The binder covers a mixed surface on its target, a DUF6985 domain-containing protein from Paenibacillus. Leucines, valines and phenylalanines lie among charged side chains and exposed backbone, in a patch built from loops, parts of strands and a short stretch of helix.

The target's sequence is: MEFDLTWLGTFEISIFGIRKNVILSISGSEEGDFTNDQIEAYSNFLKEKQRFITEAEDGLYSYYQSVCMDYRERFGKGTDDALAPLISDKSQFGDLVSLTHVVIRMFPRNKRIVGLLFDSRWETSLGVAVKFKNENLSEVGFQDIVLYSLLR

The starting design is a three-helix minibinder of 63 residues: MTELEKRVARIAKRLGGAGAVREMLEALRELIERHPDINEDVSDEELAEALLLYIELRASRRQ

The two are predicted to dock like this:
């Protein structure tokens, strides 16, 4: 039997004006214990949930605006408006993404990593993520960015 | 096989046997392809956590 190194639950979050049931994924040791950093990250996320959501909304919108034209060029006419539409306001963004996971990393020590992971209309292969490091927005990009202990 | 791949294969075999080996090596190779400068200075447990999380998230995405 394989060890289950991840604790999974469901959690309701409203983001971009849409209520979603998302997967809460917390990495655990083989002994099943969470680190103090993970407990703190979880507690801080719950206490400041609205701030995390607002910062994620702003960060993801800014990121999309920075990559939108490149995606549109790759998709080409006839497809670009469907997969990477031009938008001028965050309220138009809710149809483009769907929050699926909140991830709390076990490592690295002294660096609490929380990732918000999205399905997106424009990036279905690598996904999209908003990464928080020590409760501050650190990066928006492919979902790989949450693999901090492996990717720096 | 690279030294990193041999390391991952040993970890995977300990965790879940032959099936886990194939899946974790595939995940590692995908990550190396996009991130050639992977940080190898991590513990076996840290490496396993990252690869298992990657596999879980890949499985949840439409491809």
């Amino acid at each position: 039997m394989e060890f289950d190194l991840t604790w999974l639950g469901t959690f309701e979050i409203s983001i971009f004006g849409i209520r979603k049931n998302v997967i809460l994924s917390i990495s655990g040791s083989e002994e099943g214990d969470f680190t103090n950093d993970q407990i703190e990250a979880y507690s801080n996320f719950l206490k400041e949930k609205q701030r995390f959501i607002t910062e994620a909304e702003d960060g993801l919108y800014s990121y999309y605006q920075s990559v939108c034209m490149d995606y549109r060029e790759r998709f080409g006419k006839g497809t670009d408006d469907a997969l990477a539409p031009l938008i001028s306001d965050k309220s138009q963004f809710g149809d483009l993404v769907s929050l699926t996971h909140v991830v709390i990393r076990m490592f690295p020590r002294n660096k609490r990593i929380v990732g918000l992971l999205f399905d997106s209309r424009w990036e279905t292969s690598l996904g999209v993520a908003v990464k928080f490091k020590n409760e501050n927005l650190s990066e928006v990009g492919f979902q790989d960015i949450v693999l901090y202990s492996l990717l720096r | 096989m690279t030294e990193l791949e041999k390391r991952v294969a040993r970890i995977a075999k300990r965790l879940g046997g032959a099936g886990a080996v194939r899946e974790m090596l595939e995940a590692l190779r995908e990550l190396i392809e996009r991130h050639p400068d992977i940080n190898e200075d991590v513990s076996d447990e840290e490496l396993a956590e990252a690869l298992l999380l990657y596999i879980e998230l890949r499985a949840s995405r439409r491809q």

All structures and outcomes here come from a structural model, so they are plausible predictions that no experiment has checked.

At the start, binder helix 2 lies against target L126, D144 and L147. The loop after it meets target L150 and L151, and helix 3 runs from target F107 across to target Q143. Each step makes a few substitutions in the parent, meaning the best design so far. Residues belong to the binder unless marked as the target's.

## Step 1: E46I/L51T

What happens when helix 3 takes E46I/L51T? E46 rests against target F107, while L51 has no regular partner on the target.

The pair is predicted to diminish binding sharply, and no reliable pose emerges. Both new side chains branch close to the backbone, which may strain a helix.

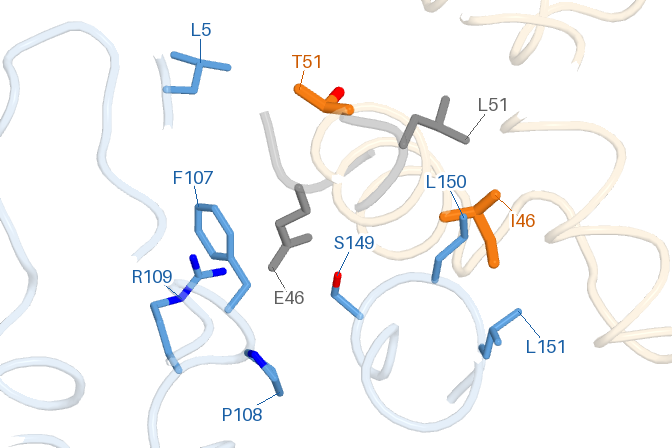
E46I/L51T overlaid on the parent's pose near target F107 and L150, with old side chains gray, new ones orange and target residues blue. These views use one predicted model apiece and draw its polar contacts as dashes; a bond that most other predictions lack is treated as absent in the text.

## Step 2: L15T/N39Y/R62L

How does L15T/N39Y/R62L fare? In the loop, N39 lies against target L150, and their backbones share a hydrogen bond. L15 in helix 1 grazes target F3 and E30, and R62 in helix 3 makes no lasting contact.

By the model, this variant is far less likely to bind, and its placement is uncertain. A bulky tyrosine might disturb the backbone pairing, though its effect is not isolated.

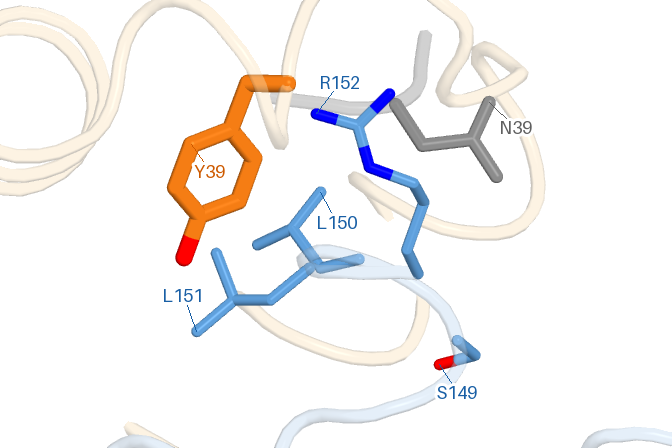
N39Y overlaid on the parent's pose, beside target S149, L150 and R152.

## Step 3: L15Y/E45V

What does L15Y/E45V do? L15 sits at the fringe of the interface, and E45 in helix 3 leans on target F107.

The result is far inferior by the score. With no dependable pose, contacts cannot explain why.

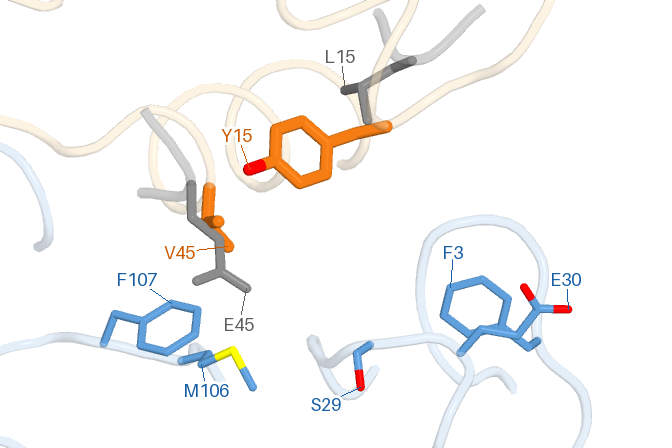
E45V and L15Y with target F3, E30 and F107.

## Step 4: H35R/V42H/E49L

Does the interface welcome H35R/V42H/E49L? In the loop, H35 hydrogen-bonds to target D144 and touches target L151, while V42 brushes target S149. E49 in helix 3 forms a salt bridge with target R105 and hydrogen-bonds to target S27 and the backbone of target M106.

These substitutions are expected to reduce affinity greatly, and the model cannot settle on a pose. Leucine can make none of the glutamate's polar bonds, a likely part of the cost.

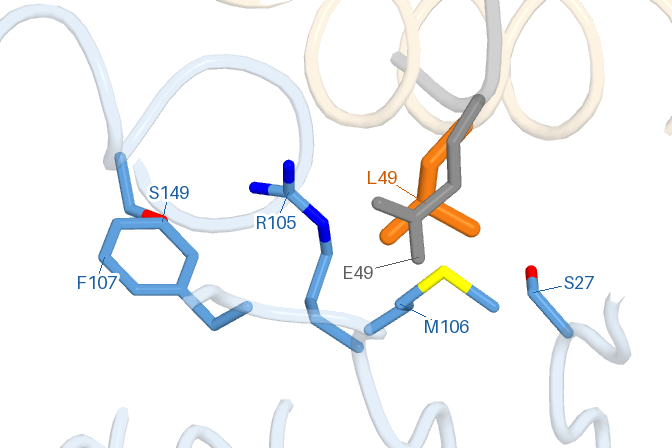
E49L with target S27, R105 and M106.

## Step 5: H35F/V42K

What if the changes stay in the loop, with H35F/V42K? Again, these replace the histidine bonded to target D144 and the valine near target S149.

Binding becomes much less likely by the model, with no clear docking. Phenylalanine keeps a ring but lacks histidine's nitrogens, so the lost hydrogen bond may matter.

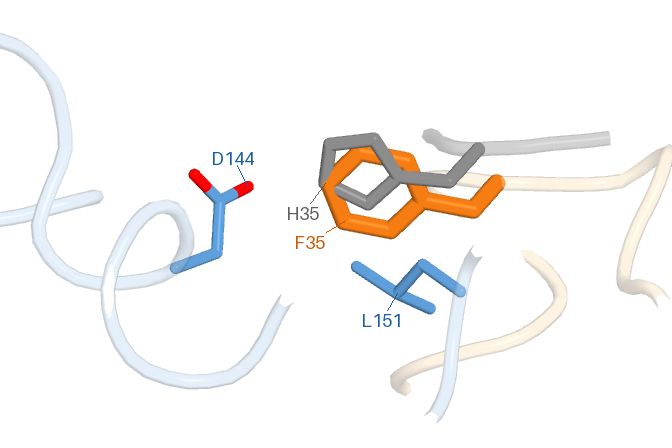
H35F with target D144 and L151.

## Step 6: A20N/I38V/E46M

Where does A20N/I38V/E46M lead? A20 in helix 2 has no consistent contact, I38 in the loop sits against target L150, and E46 meets target F107.

The design is inferior by the score. V38 and M46 keep those partners and N20 skims target M1, but L52 loses target L5. Slightly thinner packing or the missing charge at position 46 could contribute.

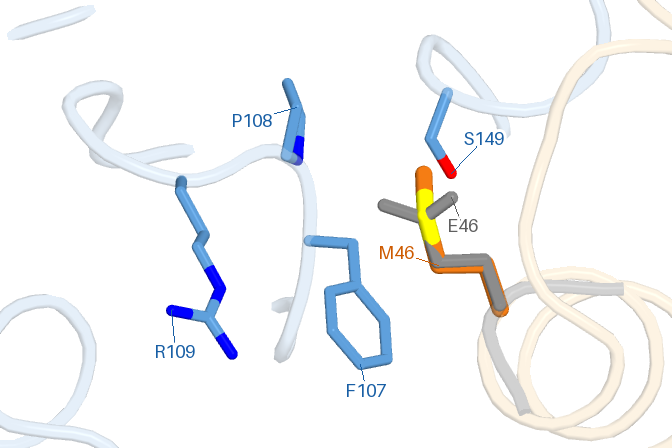
E46M with target F107, P108 and S149.

## Step 7: R34H/N39Q

How does the target respond to R34H/N39Q? R34 in helix 2 lies on target L126 and forms a salt bridge with target D144. N39 pairs with target L150.

The change is predicted to diminish binding. H34 still reaches target L126 but loses the salt bridge. Q39 keeps the backbone bond while its packing moves to target R152. The lost charge pair is a plausible cause, since histidine is shorter than arginine and mostly neutral.

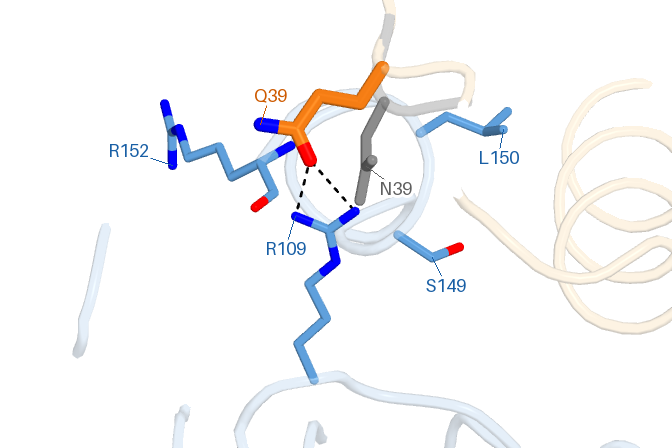
N39Q with target S149, L150 and R152.

## Step 8: E49T/L53M/R61M

What comes of E49T/L53M/R61M along helix 3? E49 bridges to target R105, and L53 nestles against target R105 and L147. R61 touches target L126 and hydrogen-bonds to target Q143 and the backbone of target S125.

A large reduction in affinity is expected, and no trustworthy pose remains. Removing polar bonds at two distant points may loosen the whole helix from the target.

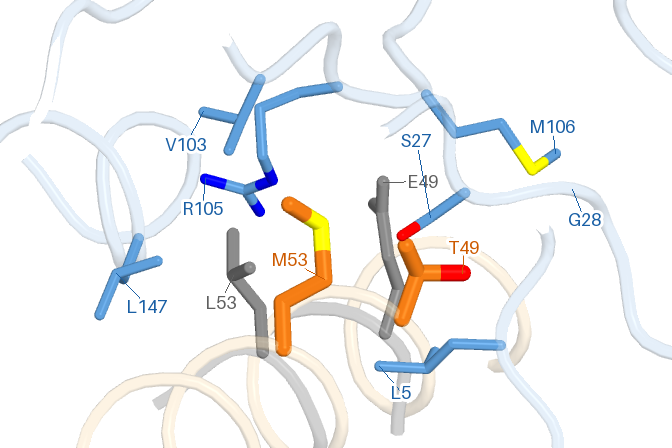
L53M and E49T with target S27, R105 and L147.

## Step 9: A20E/L31A/R61Y

What is the effect of A20E/L31A/R61Y? A20 has no fixed partner, L31 in helix 2 presses on target L147, and R61 bonds to target S125 and Q143.

By the score, the variant is far inferior, and it cannot be placed with confidence. Alanine probably covers less of the target's leucine, and tyrosine is unlikely to reproduce arginine's hydrogen bonds.

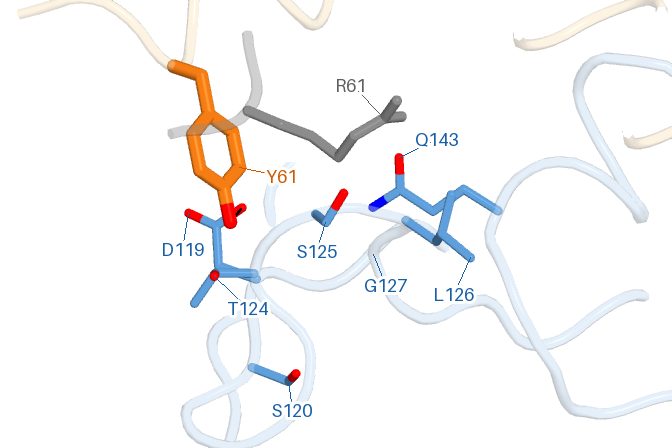
R61Y with target S125, L126 and Q143.

## Step 10: L15K/R34V/A50D

What does rearranging charges with L15K/R34V/A50D bring? L15 grazes target F3 and E30, R34 bridges to target D144, and A50 in helix 3 sits against target L150.

The model finds this design less likely to bind, despite new contacts. K15 forms a salt bridge with target E30. D50 forms another with target R105 and bonds to the backbone of target S149 and L150. V34, however, loses its bridge and only skims target L126. That loss, or the cost of stripping water from D50, may outweigh the gains.

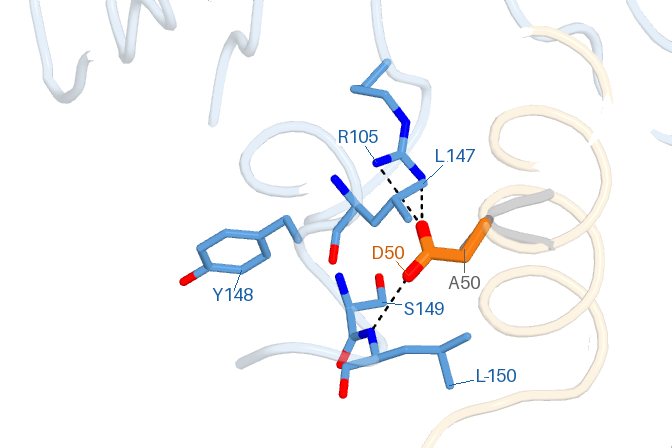
A50D with target R105, S149 and L150.

## Step 11: D37S/E46W

How does D37S/E46W compare with the parent? D37 in the loop just reaches target R152, and E46 lies against target F107.

It is predicted to diminish binding severely, leaving the pose unresolved. Tryptophan might be too bulky, but the setbacks with isoleucine and methionine suggest that losing glutamate could itself matter.

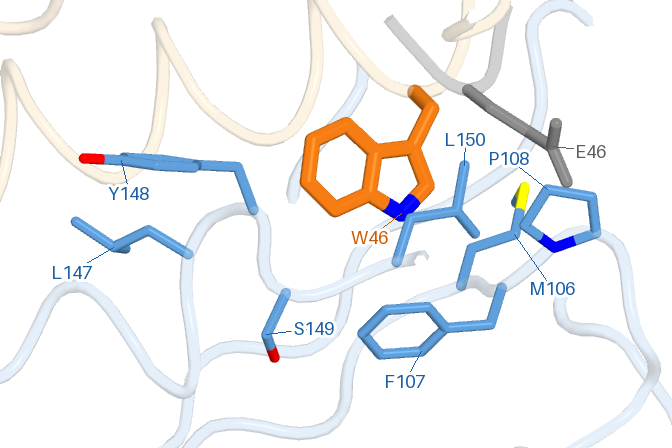
E46W with target F107, P108 and S149.

## Step 12: L15Q/D37N

What do two amides, L15Q/D37N, make of the interface's edge? L15 has only glancing contact with target F3 and E30, as D37 does with target R152.

Together they are predicted to boost binding greatly, and this design becomes the parent. Q15 brushes target E2 and F3, N37 has no stable contact, and L52 loses target L5. These contacts do not explain the gain, and neither substitution can be credited alone.

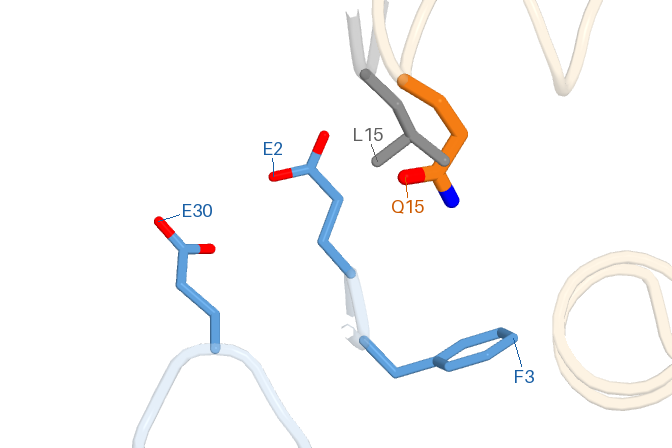
L15Q with target E2, F3 and E30.

## Step 13: E46I/E56Q

What follows from removing two helix 3 charges with E46I/E56Q? In the new parent, E46 touches target F107 and P108 and hydrogen-bonds to both the side chain and backbone of target S149. E56 rests on target L5.

The variant is much less likely to bind, by the model, and has no convincing pose. Isoleucine cannot supply those hydrogen bonds, which may explain why both designs carrying it do poorly.

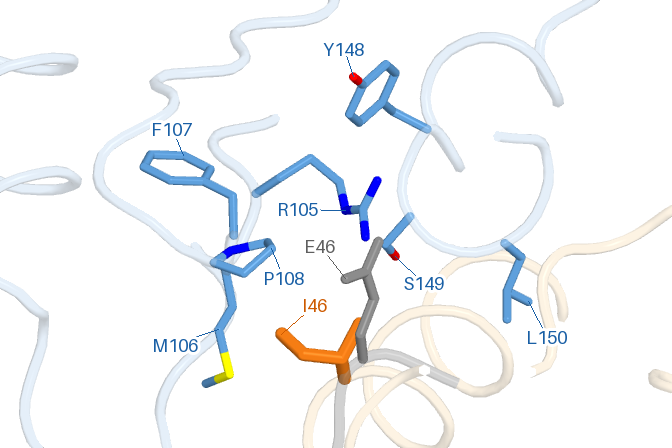
E46I with target F107, P108 and S149.

## Step 14: V42I/E49D

Does the chemically conservative V42I/E49D make a difference? V42 now lies against target L150. E49 bonds to target S27 and R105 and the backbone of target M106 and F107.

It is expected to reduce affinity steeply. I42 touches target S149 and L150. D49 keeps its bonds to target R105 and M106 but loses target S27 and F107, while E45 and E46 also slip off target F107. Aspartate is one carbon shorter than glutamate, so reach appears to matter along with charge.

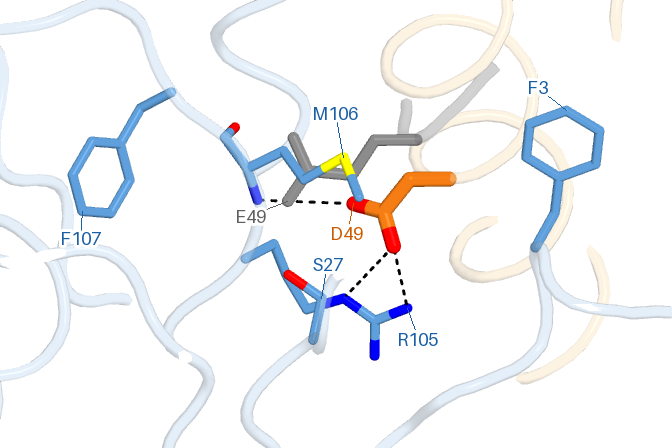
E49D with target S27, R105, M106 and F107.

## Step 15: E46Y/A48Y/E49W

How do the aromatic rings of E46Y/A48Y/E49W suit helix 3? E46 bonds to target S149, A48 touches target F3, and E49 holds its network around target R105.

The design is far inferior by the score, with no reliable placement. The rings probably crowd the site while removing the bonds of both glutamates.

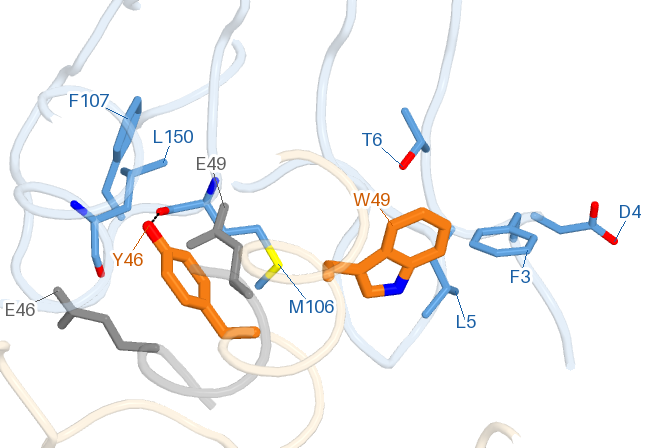
E49W and E46Y with target F3, M106, F107 and L150.

## Step 16: R14H/N39V/E49Q

What changes with R14H/N39V/E49Q? R14 in helix 1 has no regular target contact, N39 bonds to the backbone of target S149 and L150, and E49 pairs its charge with target R105.

By the model, binding is far less likely, and the binder shifts position. H14 remains unengaged, V39 moves to target L151 without the backbone bonds, and I38 loses target L150. Q49 touches target S27 and bonds to the backbone of target G28, with no salt bridge. Glutamate's length without its charge seems insufficient, though N39V may share the blame.

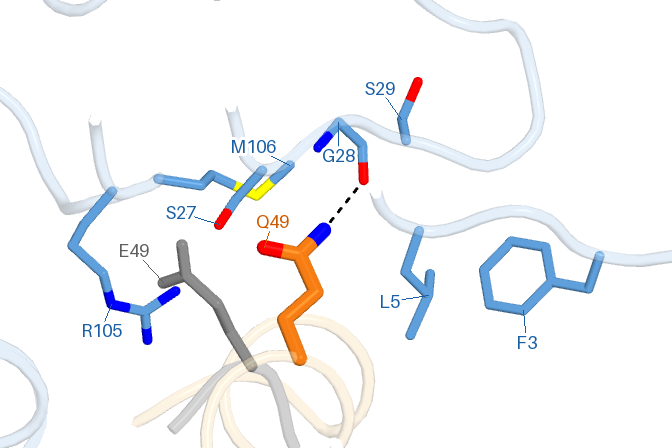
E49Q with target S27, G28 and R105.

## Step 17: A50T/E56D/L57M

What does A50T/E56D/L57M do to helix 3? A50 sits against target L147 and L150, E56 against target L5, and L57 against target L117.

The trio is expected to enhance affinity and is carried forward as the parent. T50 keeps both leucine contacts and adds a hydrogen bond to target R105, which L53 now touches too. M57 spreads across target L117, Q143, V146 and L147, while D56 has no lasting contact. The flexible methionine and the new hydroxyl may both improve the fit, but their effects are not separated.

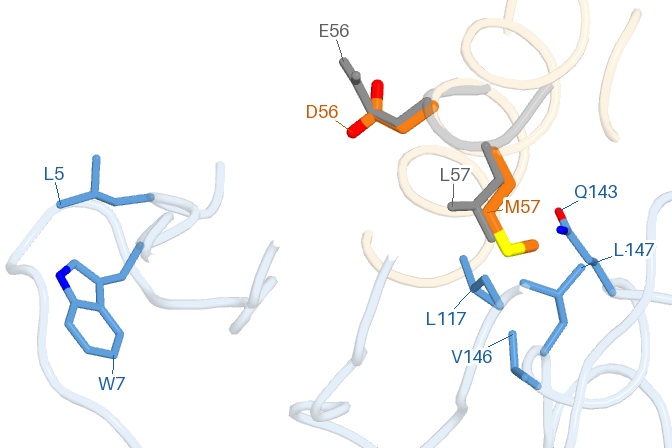
L57M and E56D with target L5, L117, V146 and L147.

## Step 18: E46V/E49I

How does this parent take E46V/E49I? E46 still bonds to target S149, and E49 to target S27, R105 and M106.

The pair is predicted to diminish binding greatly, and no firm pose is found. As before, hydrocarbon side chains seem unable to stand in for these glutamates.

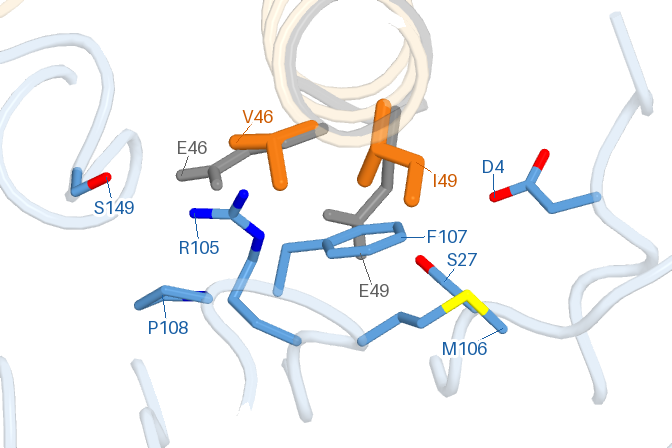
E49I and E46V overlaid on the parent's pose, with target S27, R105, F107 and S149.

## What the predictions favor

The best design comes from step 17. It carries L15Q/D37N/A50T/E56D/L57M and is far superior to the start by the score, with a confidently modelled interface.

Its sequence is: MTELEKRVARIAKRQGGAGAVREMLEALRELIERHPNINEDVSDEELAETLLLYIDMRASRRQ

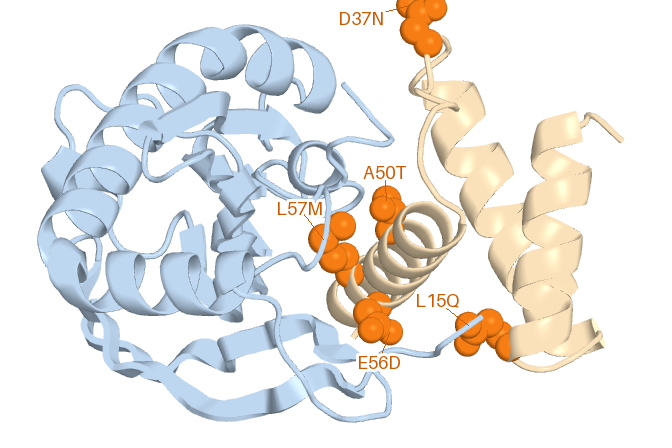
The final complex, with the target pale blue, the binder pale orange and side chains that differ from the start as orange spheres.

Because every step combines substitutions, preferences at single positions are inferences. The most consistent is for glutamate at 49, with the length and charge to join target S27, R105 and M106, and glutamate at 46, between target F107 and S149. Every variant replacing either falls behind its parent.

The predictions also favor keeping the other polar anchors: R34 and H35 on target D144, N39 along the backbone of target S149 and L150, and R61 on target S125 and Q143.

Between these anchors, they favor hydrophobic cover for target L147, L150 and L151, supplied by L31, I38, V42, L47, L53 and Y54. A small, neutral threonine at 50 and a flexible methionine at 57 appear to suit this patch. At the rim, the amides Q15 and N37 are favored as a pair, for reasons the contacts leave open.

The model argues against trading polar anchors for greasy or aromatic side chains, shortening or neutralizing E49, and giving up an existing salt bridge in exchange for new ones elsewhere.